Target sequence: MLDQNRHKEIKRRLRECGTSITQIARDIGKDQSTVTIVSQGHRKSDPIQRAIAERLGTTAEALFPERYKEENG

Starting binder sequence: MSEEEKKYLKAEDIAMDDFNDLLGKYYFIVLSLSDKEREKFLKKIFNDARKDVKKNYPEYEERLSKLMLKSIHNMFN

Here is the predicted structure of the unmutated complex.
């Protein structure tokens, strides 16, 4: 599954930047599992996708291109 | 931040990373099951993961088990 590889890369990159999915969840007031499932590509959340992308020095569109192409809510 | 809190956060990150990866692999299977079969399937996954946590992080077993149940709820409800 392509989203699994992206999710693993997201986690690796966050660690290199000195943060983690856990720290992002605390920073934005969301449950860790919610941030994880968005990172895995199973759920959409504009605030969470932006928060992840900002930590990685990229844009949400670049990181999650298929999700921003077919927006539904 | 205390050394105890740092130690817990590291254990949480590792354990929940593994657990949430496992849930993600079964995501579409779980969505295809009836409510009754879904609960049965997820309980088995949870019990297996709880055994690993009890072995690797016995001091955090209760706390991590609560997070794992919350993860299941957040992903599938």

The target was a Ner winged helix-turn-helix DNA-binding domain-containing protein from Rhodobacterales, and the binder was a 77-residue minibinder. The site was largely helical and polar, with positive charge at target K11 and R43, negative charge at target D31, and a hydrophobic side chain at target I37. The binder's first helix ran past target H7, K11, Q32, T36, I37, Q40 and H42, while its third helix met target D31, S33, I37 and R43. All structures and effects on binding described here were computed, not measured.

The first variant combined D21S and F28V, and predicted affinity rose sharply. Binder D21 had formed a hydrogen bond with target H7 and a salt bridge with target K11. Serine hydrogen-bonded to both and added a backbone hydrogen bond with target Q40. Binder V28 largely gave up the phenylalanine's packing against target H42, while binder Y27 and D13 gained hydrogen bonds to target R43 and S20, respectively. Smaller side chains may have let the helix settle better, though neither change was tested alone. Both were carried forward in the running best.

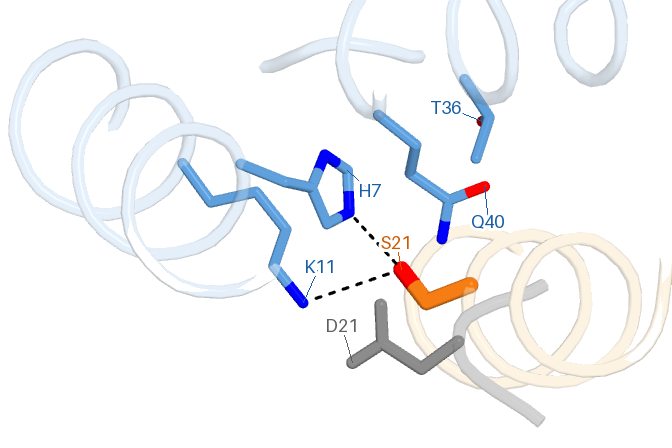
D21S beside target H7, K11, T36 and Q40, with the old side chain gray, the new one orange and target residues blue. Throughout, dashed lines are the polar contacts of just the one model drawn; the text counts only contacts that most of the models share.

Pairing E12D with Y27A gave a predicted loss. Binder E12 had touched target T22, R26 and Q32, but the shorter aspartate held no steady contact. Alanine gave up the tyrosine's packing against target I37 and H42 and its hydrogen bond to target R43. Either shortening could have been responsible, and neither was kept.

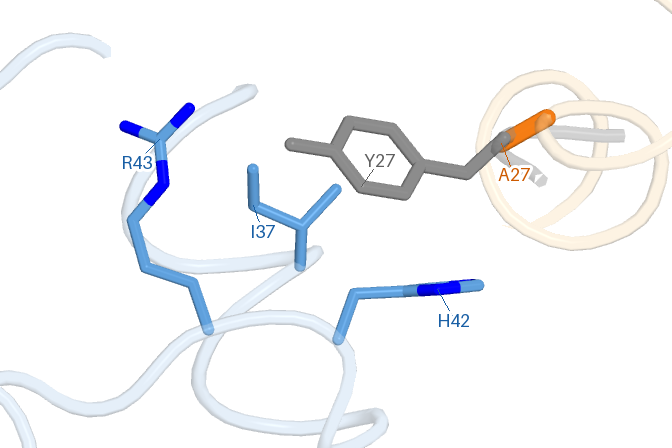
Y27A with target I37, H42 and R43.

With D17E and S71A, the binder was much less likely to bind, by the model. Binder D17 had only grazed target K11, I21 and T22, as had binder S71 at target D31, Q32 and S33. The variant could not be placed reliably on the target, a result those faint contacts did not explain.

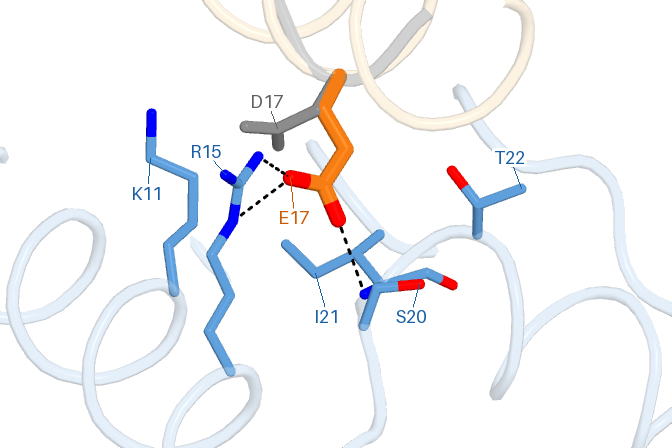
D17E near target K11, R15, S20, I21 and T22.

M75Q alone caused a large predicted loss. The methionine, on the binder's third helix, had rested against target S33 and I37, and with glutamine no dependable complex emerged. Glutamine is similar in length but ends in a polar amide, which suggested that the surface around target I37 needed a hydrophobic partner.

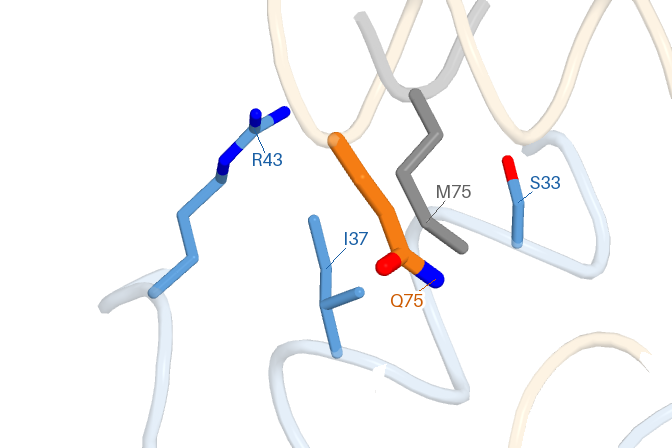
M75Q alongside target S33, I37 and R43.

The variant carrying G24P and K25A badly underperformed in silico, and its position on the target was uncertain. Binder G24 had made a backbone hydrogen bond with target H42, whereas binder K25 had only skimmed the target. Proline was the likelier cause, since it adds bulk and lacks the backbone NH that holds a helix together, but the pair did not isolate it.

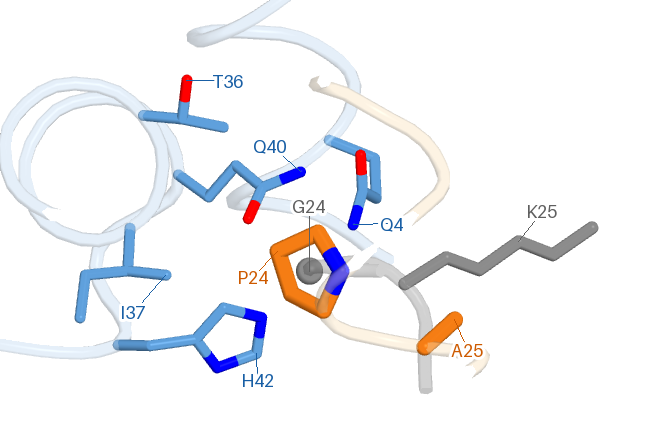
G24P and K25A with target Q4, T36, I37, Q40 and H42.

D13M and S21W came next, and predicted affinity fell steeply. Binder D13 had hydrogen-bonded to target S20, packed against target S20 and T22, and formed a salt bridge with target R26. Methionine could not supply that polar chemistry, and tryptophan may have crowded the serine's place among target H7, K11 and Q40. The model found no convincing arrangement for the complex.

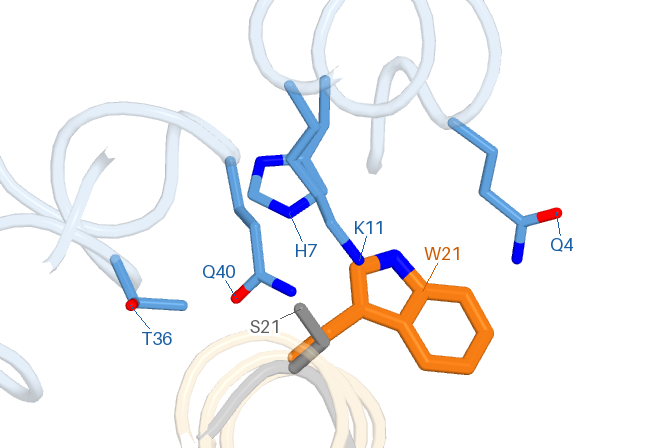
S21W among target Q4, H7, K11, T36 and Q40.

The M16Q variant was predicted to bind far more weakly. Glutamine still lay against target Q32, as methionine had, so the local contact offered little explanation. Nearby, binder D13 gained a hydrogen bond to target T22 but lost its salt bridge with target R26. The cost may therefore have been indirect, a reason to inspect a residue's neighbours after any change.

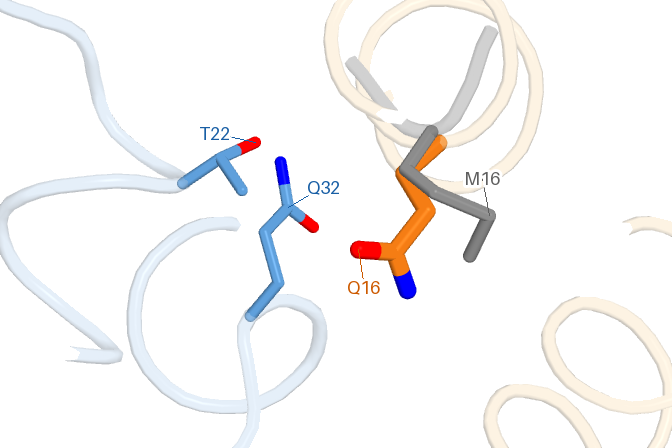
M16Q next to target T22 and Q32.

Together, N20H and N74Y produced a large predicted loss. Binder N20 had sat against target S33 and T36, and binder N74 had hydrogen-bonded to target D31, S33 and T34. Aromatic rings may have been too bulky to replace these compact amides, although the modelled complex was too uncertain to show a specific clash.

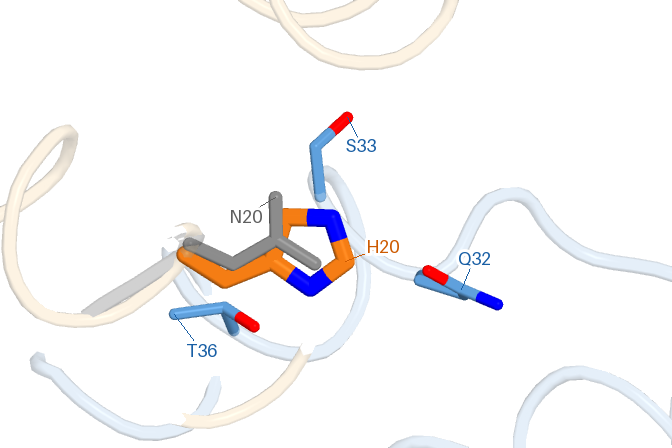
N20H laid onto the earlier design's pose, with target Q32, S33 and T36.

Y27H, made on its own, lowered predicted affinity greatly. Histidine kept the packing against target H42 but lost both the contact with target I37 and the hydrogen bond to target R43. Binder M16 also stopped packing against target Q32. Tyrosine's larger ring and projecting hydroxyl apparently spanned this patch in a way that neither histidine nor alanine could.

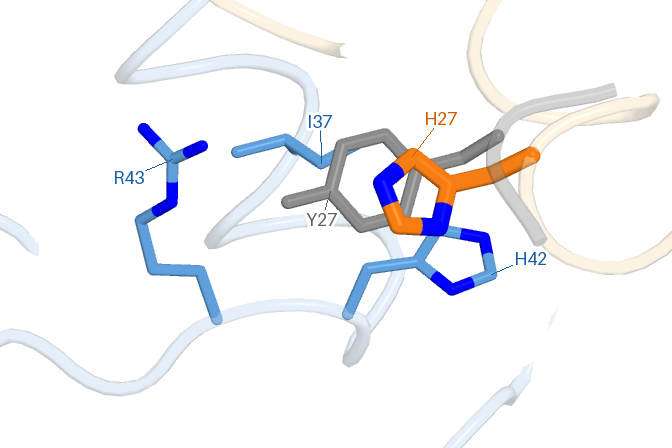
Y27H beside target I37, H42 and R43.

Combining D13G with S21D made binding much less likely, by the model. Glycine retained only a glancing contact with target T22 in place of the aspartate's network. The restored binder D21 bonded to target H7 and K11 as it had at the start, without the backbone bond to target Q40. Regaining a salt bridge there was not enough to offset what the pair gave up.

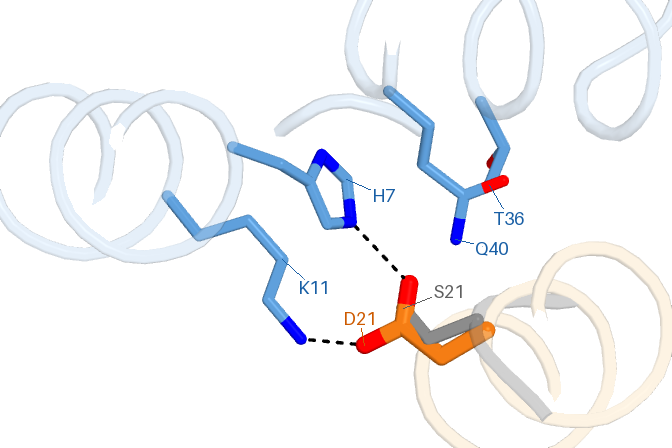
S21D with target H7, K11, T36 and Q40.

D17E appeared again, now with L31I, and the variant underperformed by a wide margin in silico. Glutamate packed against target K11, while binder position 31 had no lasting target contact before or after. Elsewhere, binder E12 lost its packing with target T22, and binder Y27 its hydrogen bond to target R43. Both variants containing D17E had fared poorly, which cast suspicion on the longer side chain without isolating it.

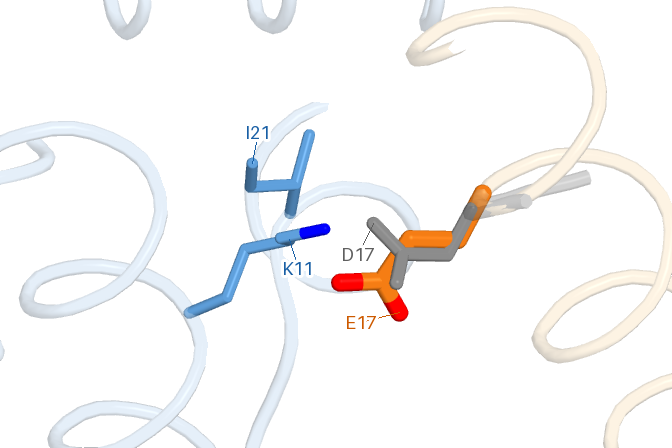
D17E beside target K11 and I21.

With E12M, predicted affinity rose. The glutamate had packed against target T22, formed a salt bridge with target R26 and hydrogen-bonded to target Q32. Methionine simply lay against target R26, whose long side chain offers nonpolar surface as well as charge. Meanwhile, binder D17 gained packing with target I21 and a hydrogen bond to its backbone, and binder S21 gained packing with target K11. A closer fit along the helix may have outweighed the lost polar bonds. E12M joined D21S and F28V in the running best.

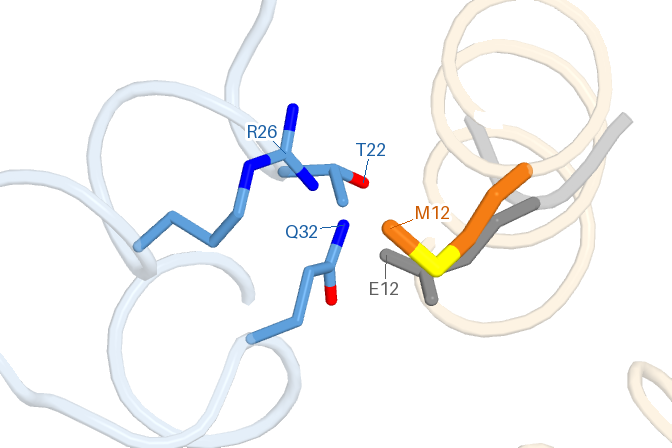
E12M near target T22, R26 and Q32.

Against that design, N20S with Y27M gave a large predicted loss and no well-defined complex. Binder N20 had been hydrogen-bonding to target Q32 and packing against target Q32, S33 and T36, a spread that serine may have been too short to cover. Methionine lacked the ring and hydroxyl that binder Y27 had presented to target I37, H42 and R43.

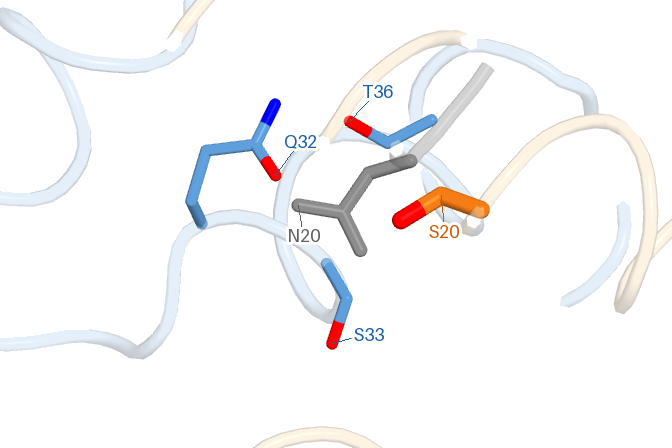
N20S with target Q32, S33 and T36.

The single change D13N sent predicted affinity far down, leaving the binder without a reliable placement. In the running best, binder D13 had hydrogen-bonded with target S20 and T22 and formed a salt bridge with target R26. Asparagine preserves aspartate's size but removes its charge and swaps a hydrogen-bond acceptor for a donor, so the carboxylate itself appeared to matter.

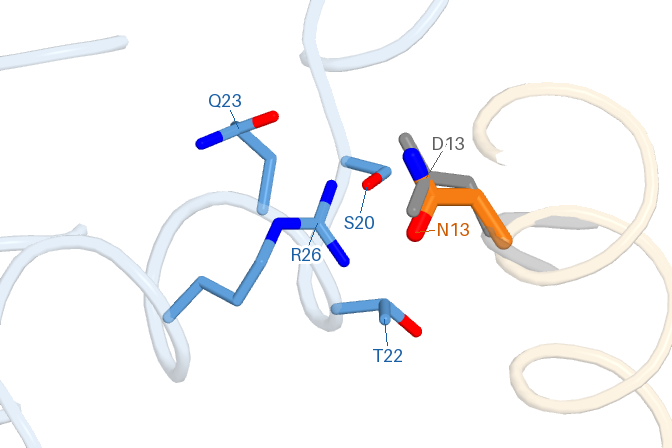
D13N laid onto the earlier design's pose, with target S20, T22, Q23 and R26.

L9Q left predicted affinity about the same. Leucine and glutamine each only brushed target R26, consistent with a tolerant position at the rim of the interface. Some contacts shifted elsewhere, including new packing of binder I14 against target R15 and loss of the hydrogen bond from binder D13 to target S20. The change was not carried forward.

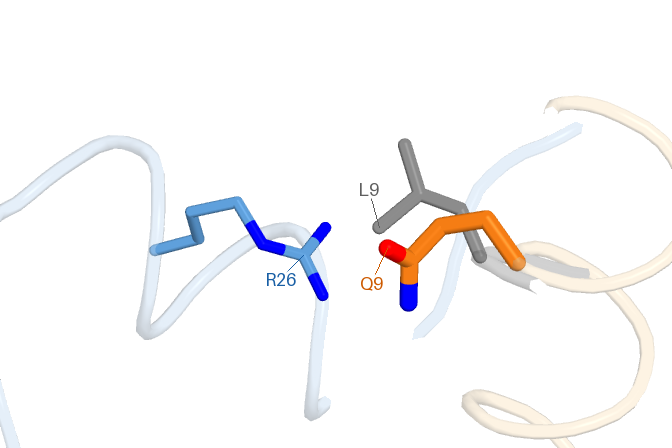
L9Q next to target R26.

When D13N was paired with E59Q, the binder was predicted to bind much more weakly, and its docking was again unsettled. Binder E59 lay in a loop with no steady target contact. Since D13N alone had done similar damage, removing the charge opposite target R26 was probably explanation enough.

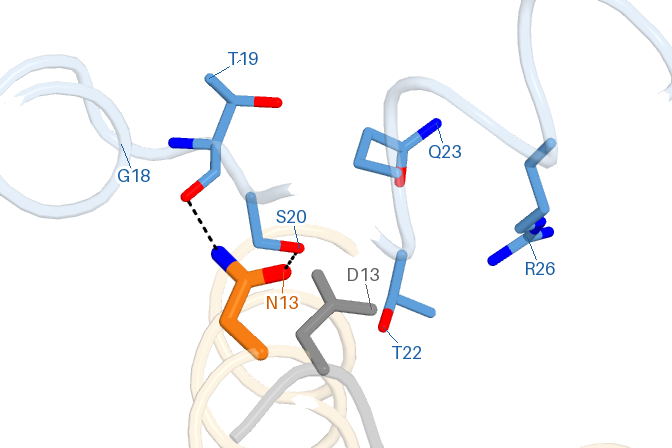
D13N among target G18, T19, S20, T22, Q23 and R26.

D13N with M75I also underperformed severely in silico. Isoleucine kept hydrophobic character where binder M75 had met target S33 and I37, but no trustworthy complex showed how it fitted. With D13N present, the result said little about whether a branched side chain could serve at binder position 75.

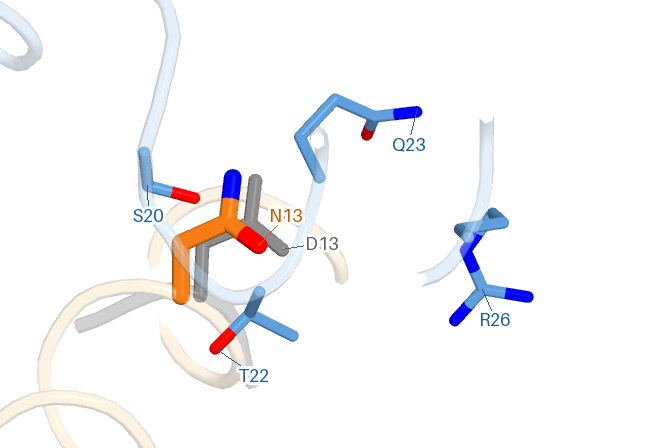
D13N beside target S20, T22, Q23 and R26.

For D18N with G24P, the predicted loss was large and the binding geometry unresolved. Binder D18 had formed a salt bridge with target K11, which neutral asparagine could not retain. Proline again replaced the glycine that bonded through the backbone with target H42. Either could have hurt, though the recurrence strengthened the case against proline.

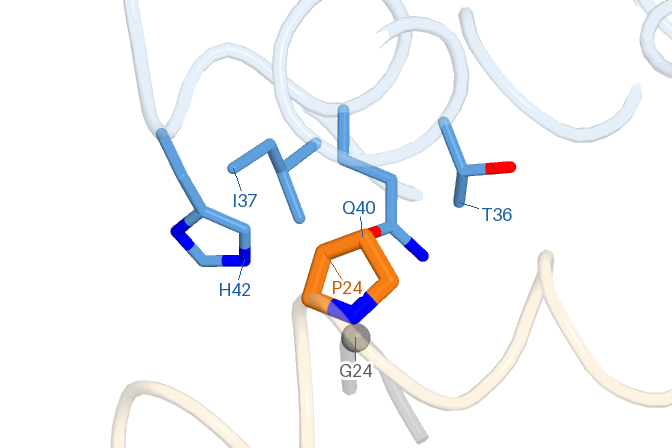
G24P laid onto the earlier design's pose, with target T36, I37, Q40 and H42.

K25R and N74L left the binder far less likely to bind, by the model, with no clear position on the target. Binder K25 had made only light contact with target Q4 and Q40, and arginine kept its charge. Binder N74 had packed against and hydrogen-bonded to target D31. Placing nonpolar leucine beside that carboxylate seemed the more probable cause, though it was not tested separately.

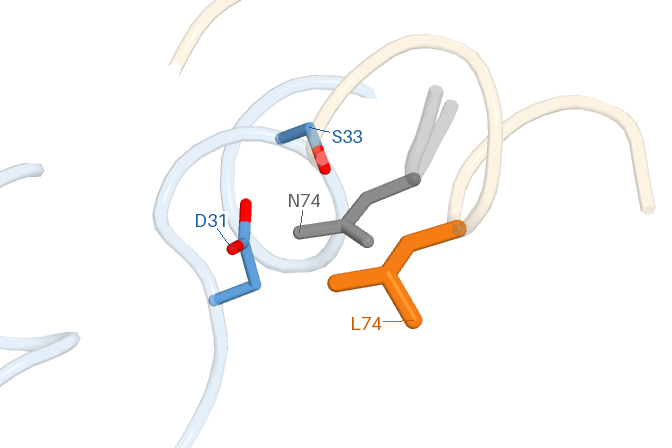
N74L with target D31 and S33.

The best design overall carried E12M, D21S and F28V. It had a confidently modelled interface and was predicted to bind far more tightly than the starting binder.

Final binder sequence: MSEEEKKYLKAMDIAMDDFNSLLGKYYVIVLSLSDKEREKFLKKIFNDARKDVKKNYPEYEERLSKLMLKSIHNMFN

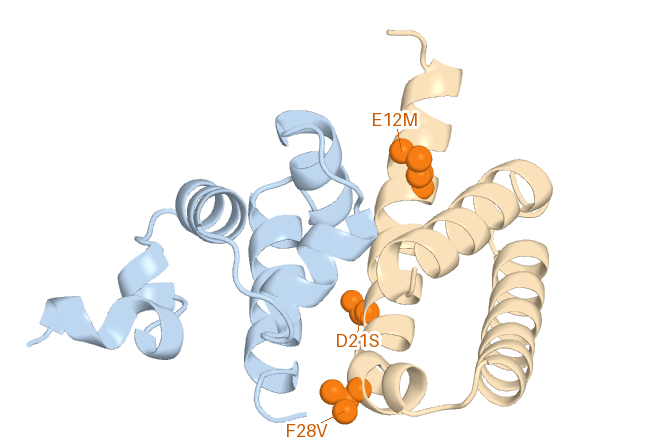
The whole final complex, with the target pale blue, the binder pale orange and the side chains changed by E12M, D21S and F28V as orange spheres.

The predictions favored a binder that laid its first helix closely along this target, supported by its third. Single changes gave the clearest preferences: aspartate at binder position 13 for target S20, T22 and R26; tyrosine at 27 for target I37, H42 and R43; methionine over glutamine at 75, against target S33 and I37, and at 16, beside target Q32; and methionine over glutamate at 12, against target R26.

Paired changes supported, less directly, serine at binder position 21 for target H7, K11 and Q40, together with valine at 28. They also favored keeping binder D17 near target I21 and T22, binder D18 opposite target K11, binder G24 beside target H42, and the compact amides of binder N20 and N74 along target D31 to T36. Binder K70 formed a salt bridge with target D31 but was never varied. The predictions argued against neutralizing binder D13, shrinking binder Y27 or placing a polar amide at binder position 16 or 75. More tentatively, they disfavored glutamate at binder position 17, proline at 24, bulky rings at 20, 21 or 74, and a nonpolar side chain facing target D31.